# Fitting a minibinder to an aromatic patch on a STAS/SEC14 protein

A phenylalanine stands out from a helix of the target, a STAS/SEC14 domain-containing protein from Chloroflexi bacterium RBG_13_60_9. A leucine and a tyrosine lie nearby, and a 68-residue minibinder with three helices is modelled against them.

Target sequence: MDQRELMITMEEKPNYLYVYTSGIRTRDTVKEITMKVFTAALEKHLSKVLIDIRDLNGLFGFLDIYFFVTEVLKDLHGKGVDQVAVIDIRRSPRPSWFLEPVAQHRGFNFRVFAEDESARKWLSG

Starting binder: PSPRRRFLFSKAKFLVRLFTRIFMADASEEERREAEREAERKMEGMGEEELERAAEFFGSEFVAAFNN

All structures and outcomes here are computed, and none has been confirmed by experiment. Each round mutates the running best and is judged against it.

## Round 1: p.Thr20Phe

Binder Thr20, in helix 1, rests on that phenylalanine, target Phe62. The variant, modelled with the target, is seemingly a far weaker binder. It has no reliable pose, perhaps because a second ring cannot fit in the space threonine occupies.

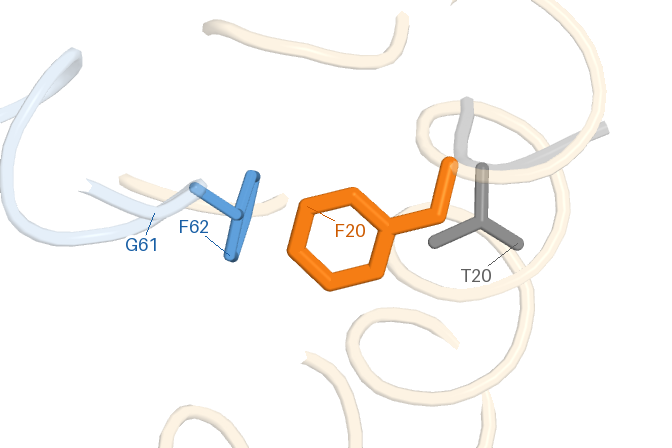
p.Thr20Phe beside target Gly61 and Phe62, with the old side chain gray, the new one orange and target residues blue. In every panel, a dashed line is a polar contact in that particular model; the description keeps to bonds found in a majority of the models.

## Round 2: p.Phe19Arg/p.Glu38Arg/p.Glu61Gly

Binder Phe19 contacts target Phe62 and Phe98, while Glu38, in helix 2, sits near the like charge of target Asp64. Binder Glu61, in helix 3, touches target Val102, hydrogen-bonds to His105 and forms a salt bridge with Arg106. The predicted outcome is a large loss, with no dependable pose. Putting a charge among aromatic rings and deleting a salt bridge could both contribute.

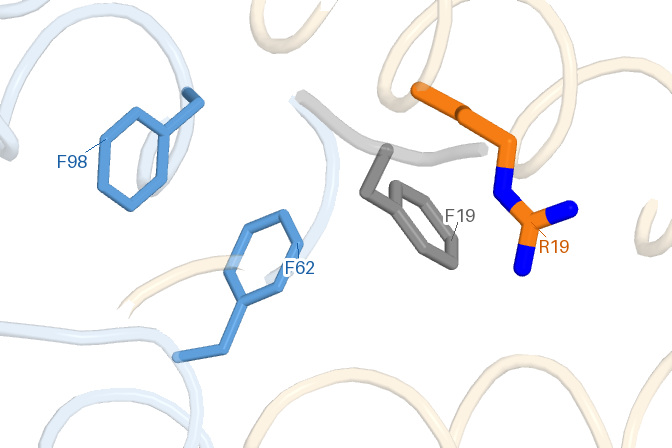
p.Phe19Arg with target Phe62 and Phe98.

## Round 3: p.Ala25Leu/p.Phe58Leu/p.Asn68Tyr

Binder Ala25, in a loop, has no lasting contact. Phe58, in helix 3, lies against target Phe62 and Leu63, and the terminal Asn68 hydrogen-bonds to target His105. Together the mutations are predicted to hinder binding severely. The pose is uncertain, though leucine may underfill the space left by the ring.

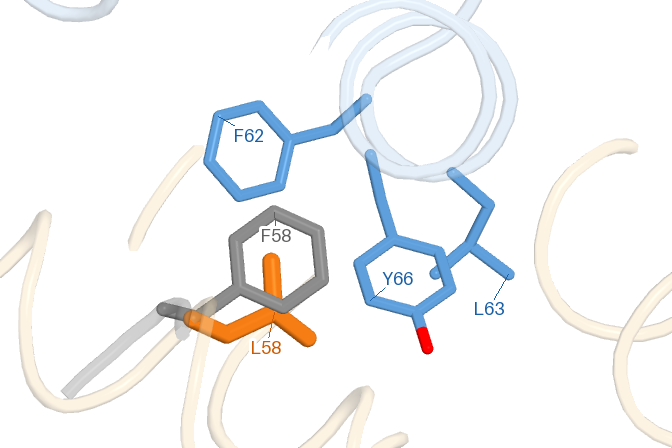
p.Phe58Leu with target Phe62, Leu63 and Tyr66.

## Round 4: p.Arg53Leu/p.Phe58Gly/p.Glu61Asp

All three lie in binder helix 3: Arg53 grazes target Tyr66, Phe58 meets target Phe62 and Leu63, and Glu61 reaches target His105 and Arg106. The modelled variant appears much weaker and cannot be placed confidently. Glycine probably leaves a cavity and loosens the helix, while aspartate may fall short of its partners.

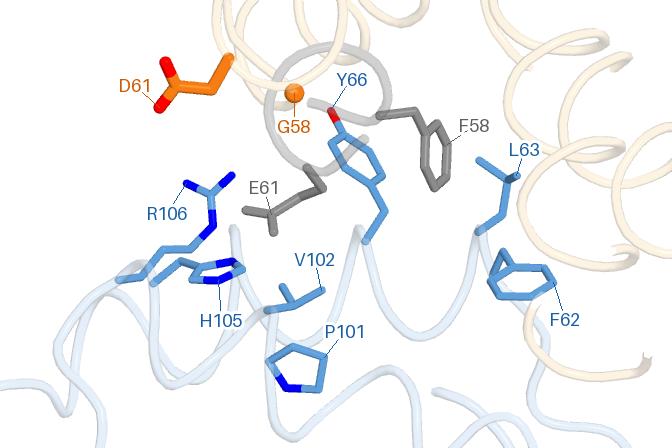
p.Glu61Asp/p.Phe58Gly laid onto the earlier design's pose, near target Phe62, Leu63, His105 and Arg106.

## Round 5: p.Val16Thr/p.Lys42Arg

Binder Val16 brushes target Phe62. Lys42, in helix 2, leans on target Leu63 and pairs with Asp64, close to the positive Arg27. The computed outcome is a loss, and the pose is unresolved. Threonine's hydroxyl may suit the aromatic surface poorly, or the bulkier arginine may sit badly near target Arg27.

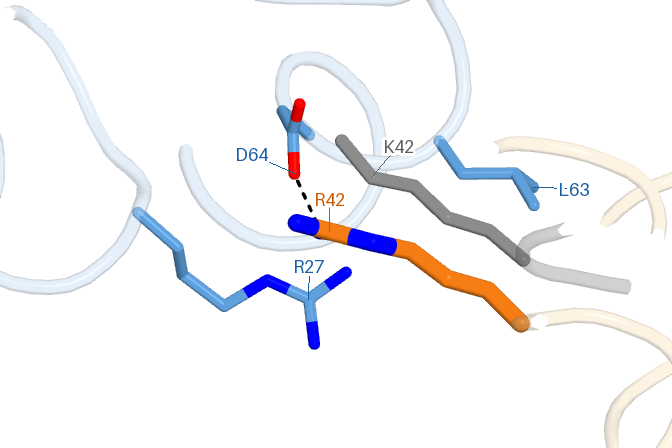
p.Lys42Arg with target Arg27, Leu63 and Asp64.

## Round 6: p.Asp26Glu/p.Phe58Tyr

The binder's loop residue Asp26 skims target Ser92, and Phe58 sits on target Phe62 and Leu63. This pair is expected to hinder binding. No pose is trustworthy, but tyrosine could be pushing a hydroxyl into a nonpolar contact.

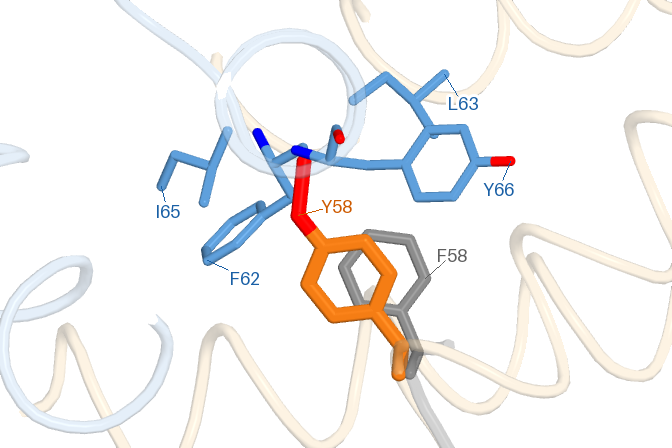
p.Phe58Tyr with target Phe62, Leu63, Ile65 and Tyr66.

## Round 7: p.Ala25Leu/p.Met46Tyr

Binder Ala25 has no regular partner, while Met46, in the loop before helix 3, touches target Leu63. In the model this is a far weaker binder, with no settled pose. A rigid ring may fit less well than flexible methionine, although Leu25 could also be responsible.

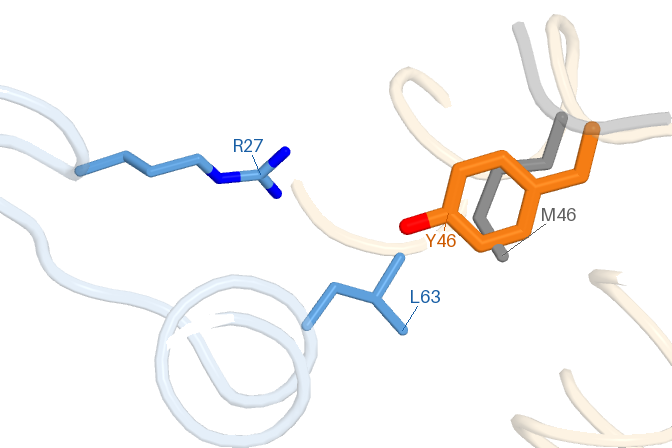
p.Met46Tyr with target Arg27 and Leu63.

## Round 8: p.Ala65Ile

Binder Ala65, late in helix 3, only just reaches target His105. The predicted outcome is an improvement, and this variant becomes the running best. Ile65 now packs against the histidine, suggesting that it fills space alanine left empty. The gain comes despite binder Thr20 and Glu31 slipping from target Phe62 and Pro93, respectively.

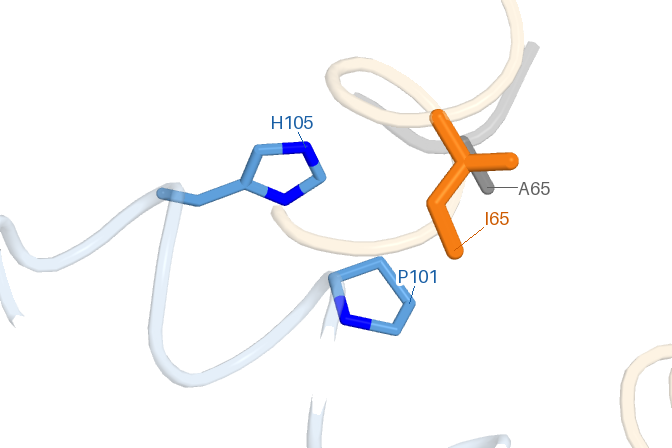
p.Ala65Ile with target Pro101 and His105.

## Round 9: p.Glu38Arg

Binder Glu38 still lies near the negative charge of target Asp64. Reversing its charge is predicted to hinder binding. Arg38 settles on target Leu59 without forming a salt bridge, and binder Phe58 and Ile65 gain contact with target Phe98. These contacts do not explain the loss.

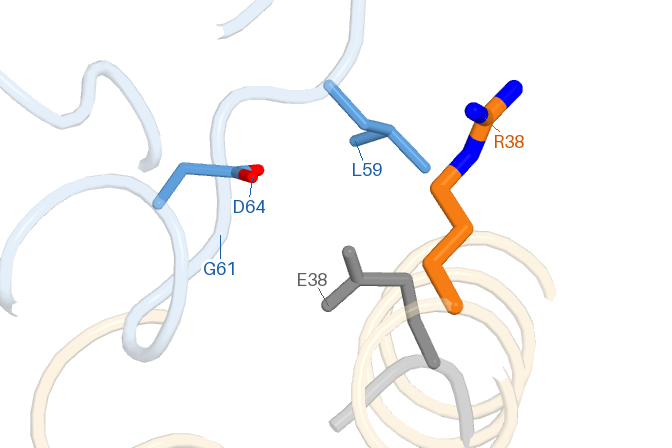
p.Glu38Arg with target Leu59, Gly61 and Asp64.

## Round 10: p.Phe19Leu/p.Thr20Val

Binder Phe19 touches target Phe62 and Phe98, while Thr20 now only grazes Phe62. The modelled variant is seemingly a stronger binder, so both mutations are carried forward. Leu19 keeps both partners, and Val20 packs on target Phe62. Binder Val16, Phe23 and Asp26 also engage target Phe62, Trp97 and Pro93, respectively. Compact nonpolar side chains may let helix 1 seat better, though neither mutation is tested alone.

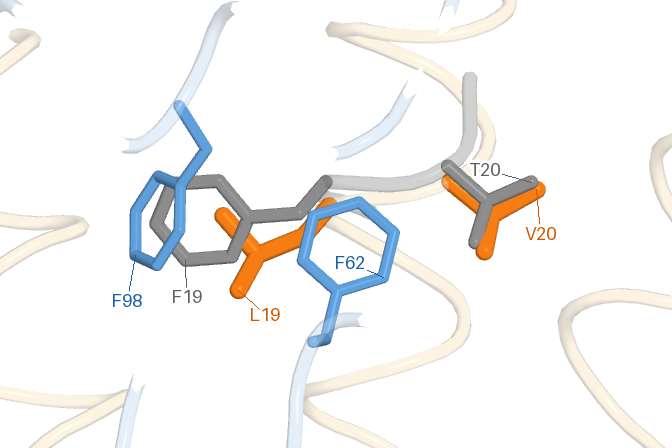
p.Phe19Leu/p.Thr20Val with target Phe62 and Phe98.

## Round 11: p.Ala64Leu/p.Phe66Ala/p.Asn68Gln

At the binder's C-terminal end, Ala64 lightly touches target His105, Phe66 has no stable target contact, and Asn68 hydrogen-bonds to His105. The computed outcome is an improvement, and all three join the running best. Leu64 packs on the histidine, Gln68 keeps the hydrogen bond, and Ala66 stays clear of the target. Binder Glu50 gains a hydrogen bond to target Tyr66, though it nears the like-charged Glu71, and binder Asp26 leaves target Pro93. Better coverage of the histidine is a plausible reason, but the credit cannot be divided.

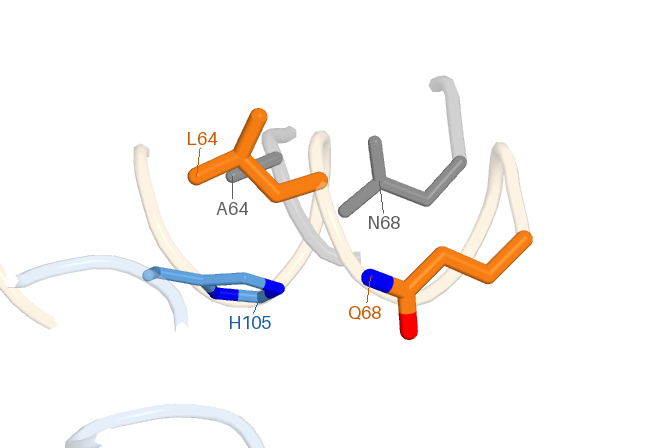
p.Ala64Leu/p.Asn68Gln with target His105.

## Round 12: p.Ser60Pro

Binder Ser60 lies within helix 3 and makes no sustained target contact. Proline here is predicted to hinder binding greatly. It touches no target residue steadily either, yet binder Val16 loses target Phe62 and Glu50 loses target Tyr66. Lacking a backbone amide hydrogen, proline probably distorts a helix that carries much of the interface.

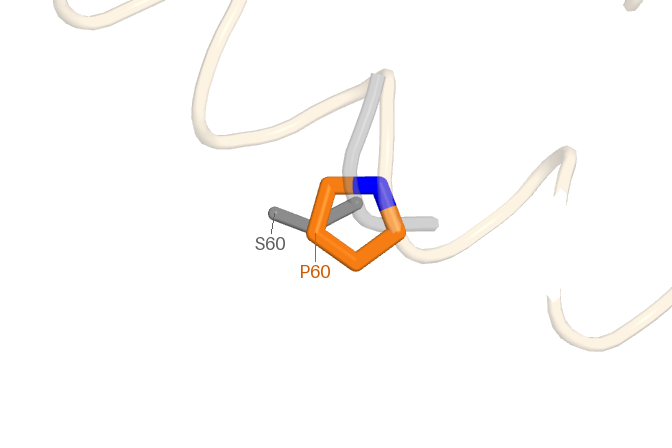
p.Ser60Pro, with no target residue close enough to draw.

## Round 13: p.Val16Ala/p.Glu50Val/p.Phe58Met

Binder Val16 contacts target Phe62, Glu50 bonds to target Tyr66, and Phe58 now spans target Phe62, Leu63, Tyr66 and Phe98. The variant models as a much weaker binder. Ala16 and Val50 lose their partners, and Met58 retains only target Phe62 and Leu63. Binder Leu19 and Phe23 also leave target Phe98 and Pro101, respectively. Some contacts form elsewhere, but apparently do not make up for the thinner packing.

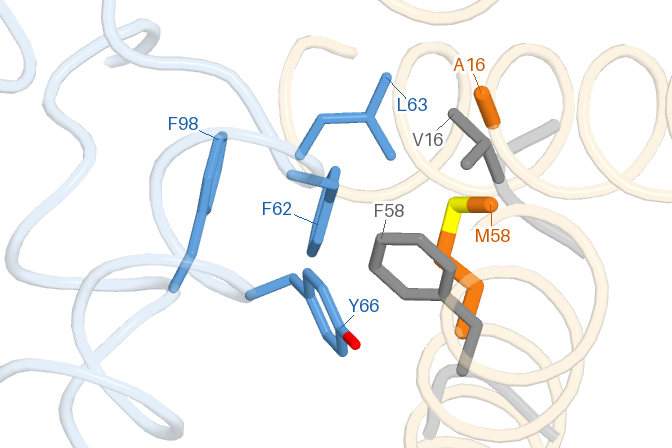
p.Phe58Met/p.Val16Ala with target Phe62, Leu63, Tyr66 and Phe98.

## Round 14: p.Lys11Leu/p.Glu38Asp/p.Ala54Leu

Binder Lys11 is outside the interface, Glu38 touches target Leu59 near Asp64, and Ala54, in helix 3, meets target Tyr66. The predicted outcome is essentially no change, so the running best stands. Leu11 finds no partner, Asp38 keeps the same neighbours, and Leu54 adds target Leu63. Binder Val16 and Glu50 lose target Phe62 and Tyr66, respectively, perhaps cancelling the extra packing.

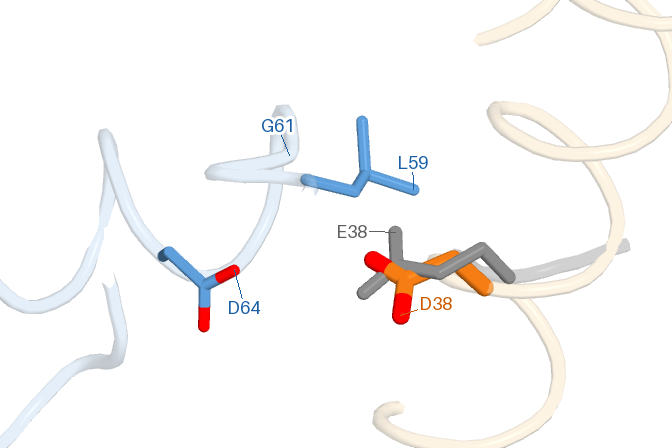
p.Glu38Asp with target Leu59, Gly61 and Asp64.

## Round 15: p.Glu50Arg/p.Phe57Gln/p.Glu61Met

Binder Glu50 bonds to target Tyr66, and Glu61 to target His105 and Arg106. Between them, binder Phe57 nestles among target Tyr66, Val69, Thr70, Phe98, Val102 and Arg106. This combination is expected to hinder binding severely, and it yields no convincing pose. Losing both a well-enclosed ring and a salt bridge is the likely cause.

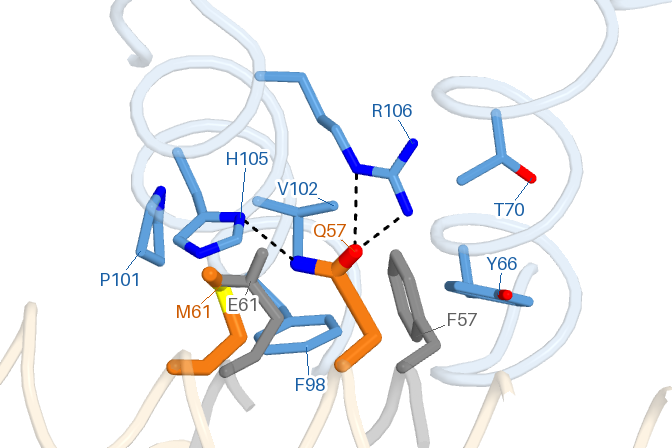
p.Phe57Gln/p.Glu61Met with target Tyr66, Phe98, Val102, His105 and Arg106.

## Round 16: p.Gly47Ser/p.Ala54Leu

The binder's loop residue Gly47 has no persistent contact, and Ala54 sits on target Tyr66. The modelled variant is seemingly no different as a binder and is not kept. Ser47 stays out of the interface, while Leu54 again adds target Leu63 as binder Val16 and Glu50 disengage. The repetition suggests that leucine here trades one set of contacts for another.

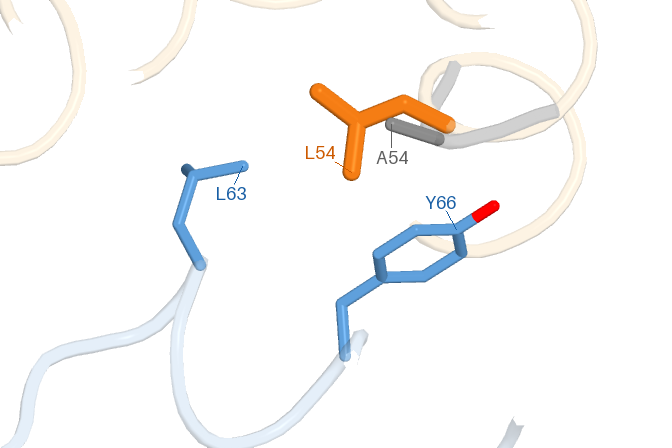
p.Ala54Leu with target Leu63 and Tyr66.

## Round 17: p.Glu38Ala/p.Met43Tyr

In binder helix 2, Glu38 lies on target Leu59 near Asp64, and Met43 touches target Leu63. The computed outcome is a large loss. Ala38 has no partner and Tyr43 keeps Leu63, while binder Val16, Lys42 and Phe58 lose packing on target Phe62, Asp64 and Tyr66, respectively. The bulky tyrosine may shift the helices, though its effect is not isolated.

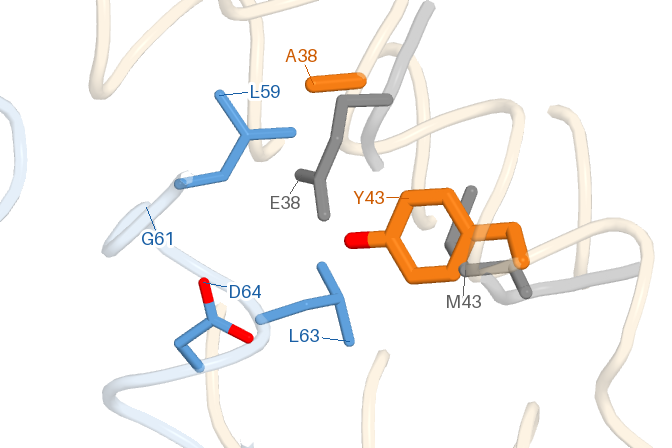
p.Glu38Ala/p.Met43Tyr with target Leu59, Gly61, Leu63 and Asp64.

## What this target wants

The best design comes from round 11 and carries p.Phe19Leu/p.Thr20Val/p.Ala64Leu/p.Ala65Ile/p.Phe66Ala/p.Asn68Gln. It is predicted to bind far better than the start, with a confidently modelled interface.

Final binder: PSPRRRFLFSKAKFLVRLLVRIFMADASEEERREAEREAERKMEGMGEEELERAAEFFGSEFVLIANQ

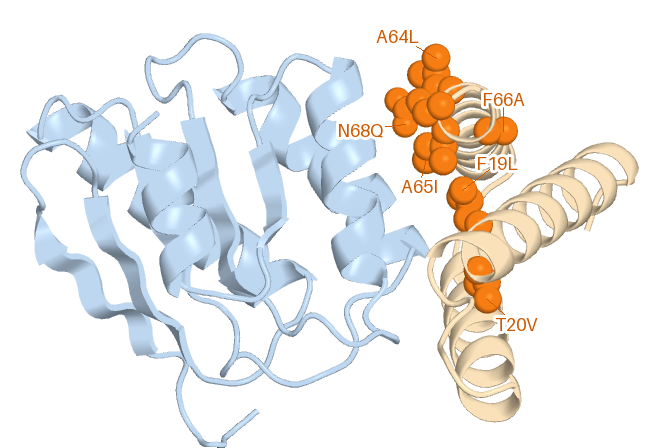
The final complex, with the target pale blue, the binder pale orange and side chains that differ from the start as orange spheres.

The predictions favor compact aliphatic residues at binder positions 16, 19 and 20 against target Phe62, with binder Phe23 covering target Trp97, Phe98 and Pro101. Binder Phe57 and Phe58 form the centre of the interface. Every variant replacing either fares worse, though each carries other mutations too.

Farther along helix 3, the models favor larger aliphatic residues: Leu64 on target His105, and Ile65, which ends up on target Phe98 and Pro101. Binder Met43 and Met46 offer flexible cover for target Leu63. The polar pairings to preserve are binder Lys42 with target Asp64, Glu50 with target Tyr66, Glu61 with target His105 and Arg106, and Gln68 with His105.

The predictions argue against phenylalanine at binder position 20, proline within helix 3 and, less certainly, tyrosine at 43 or 46. They also favor leaving an acidic residue at 38, despite the like charge of target Asp64 nearby.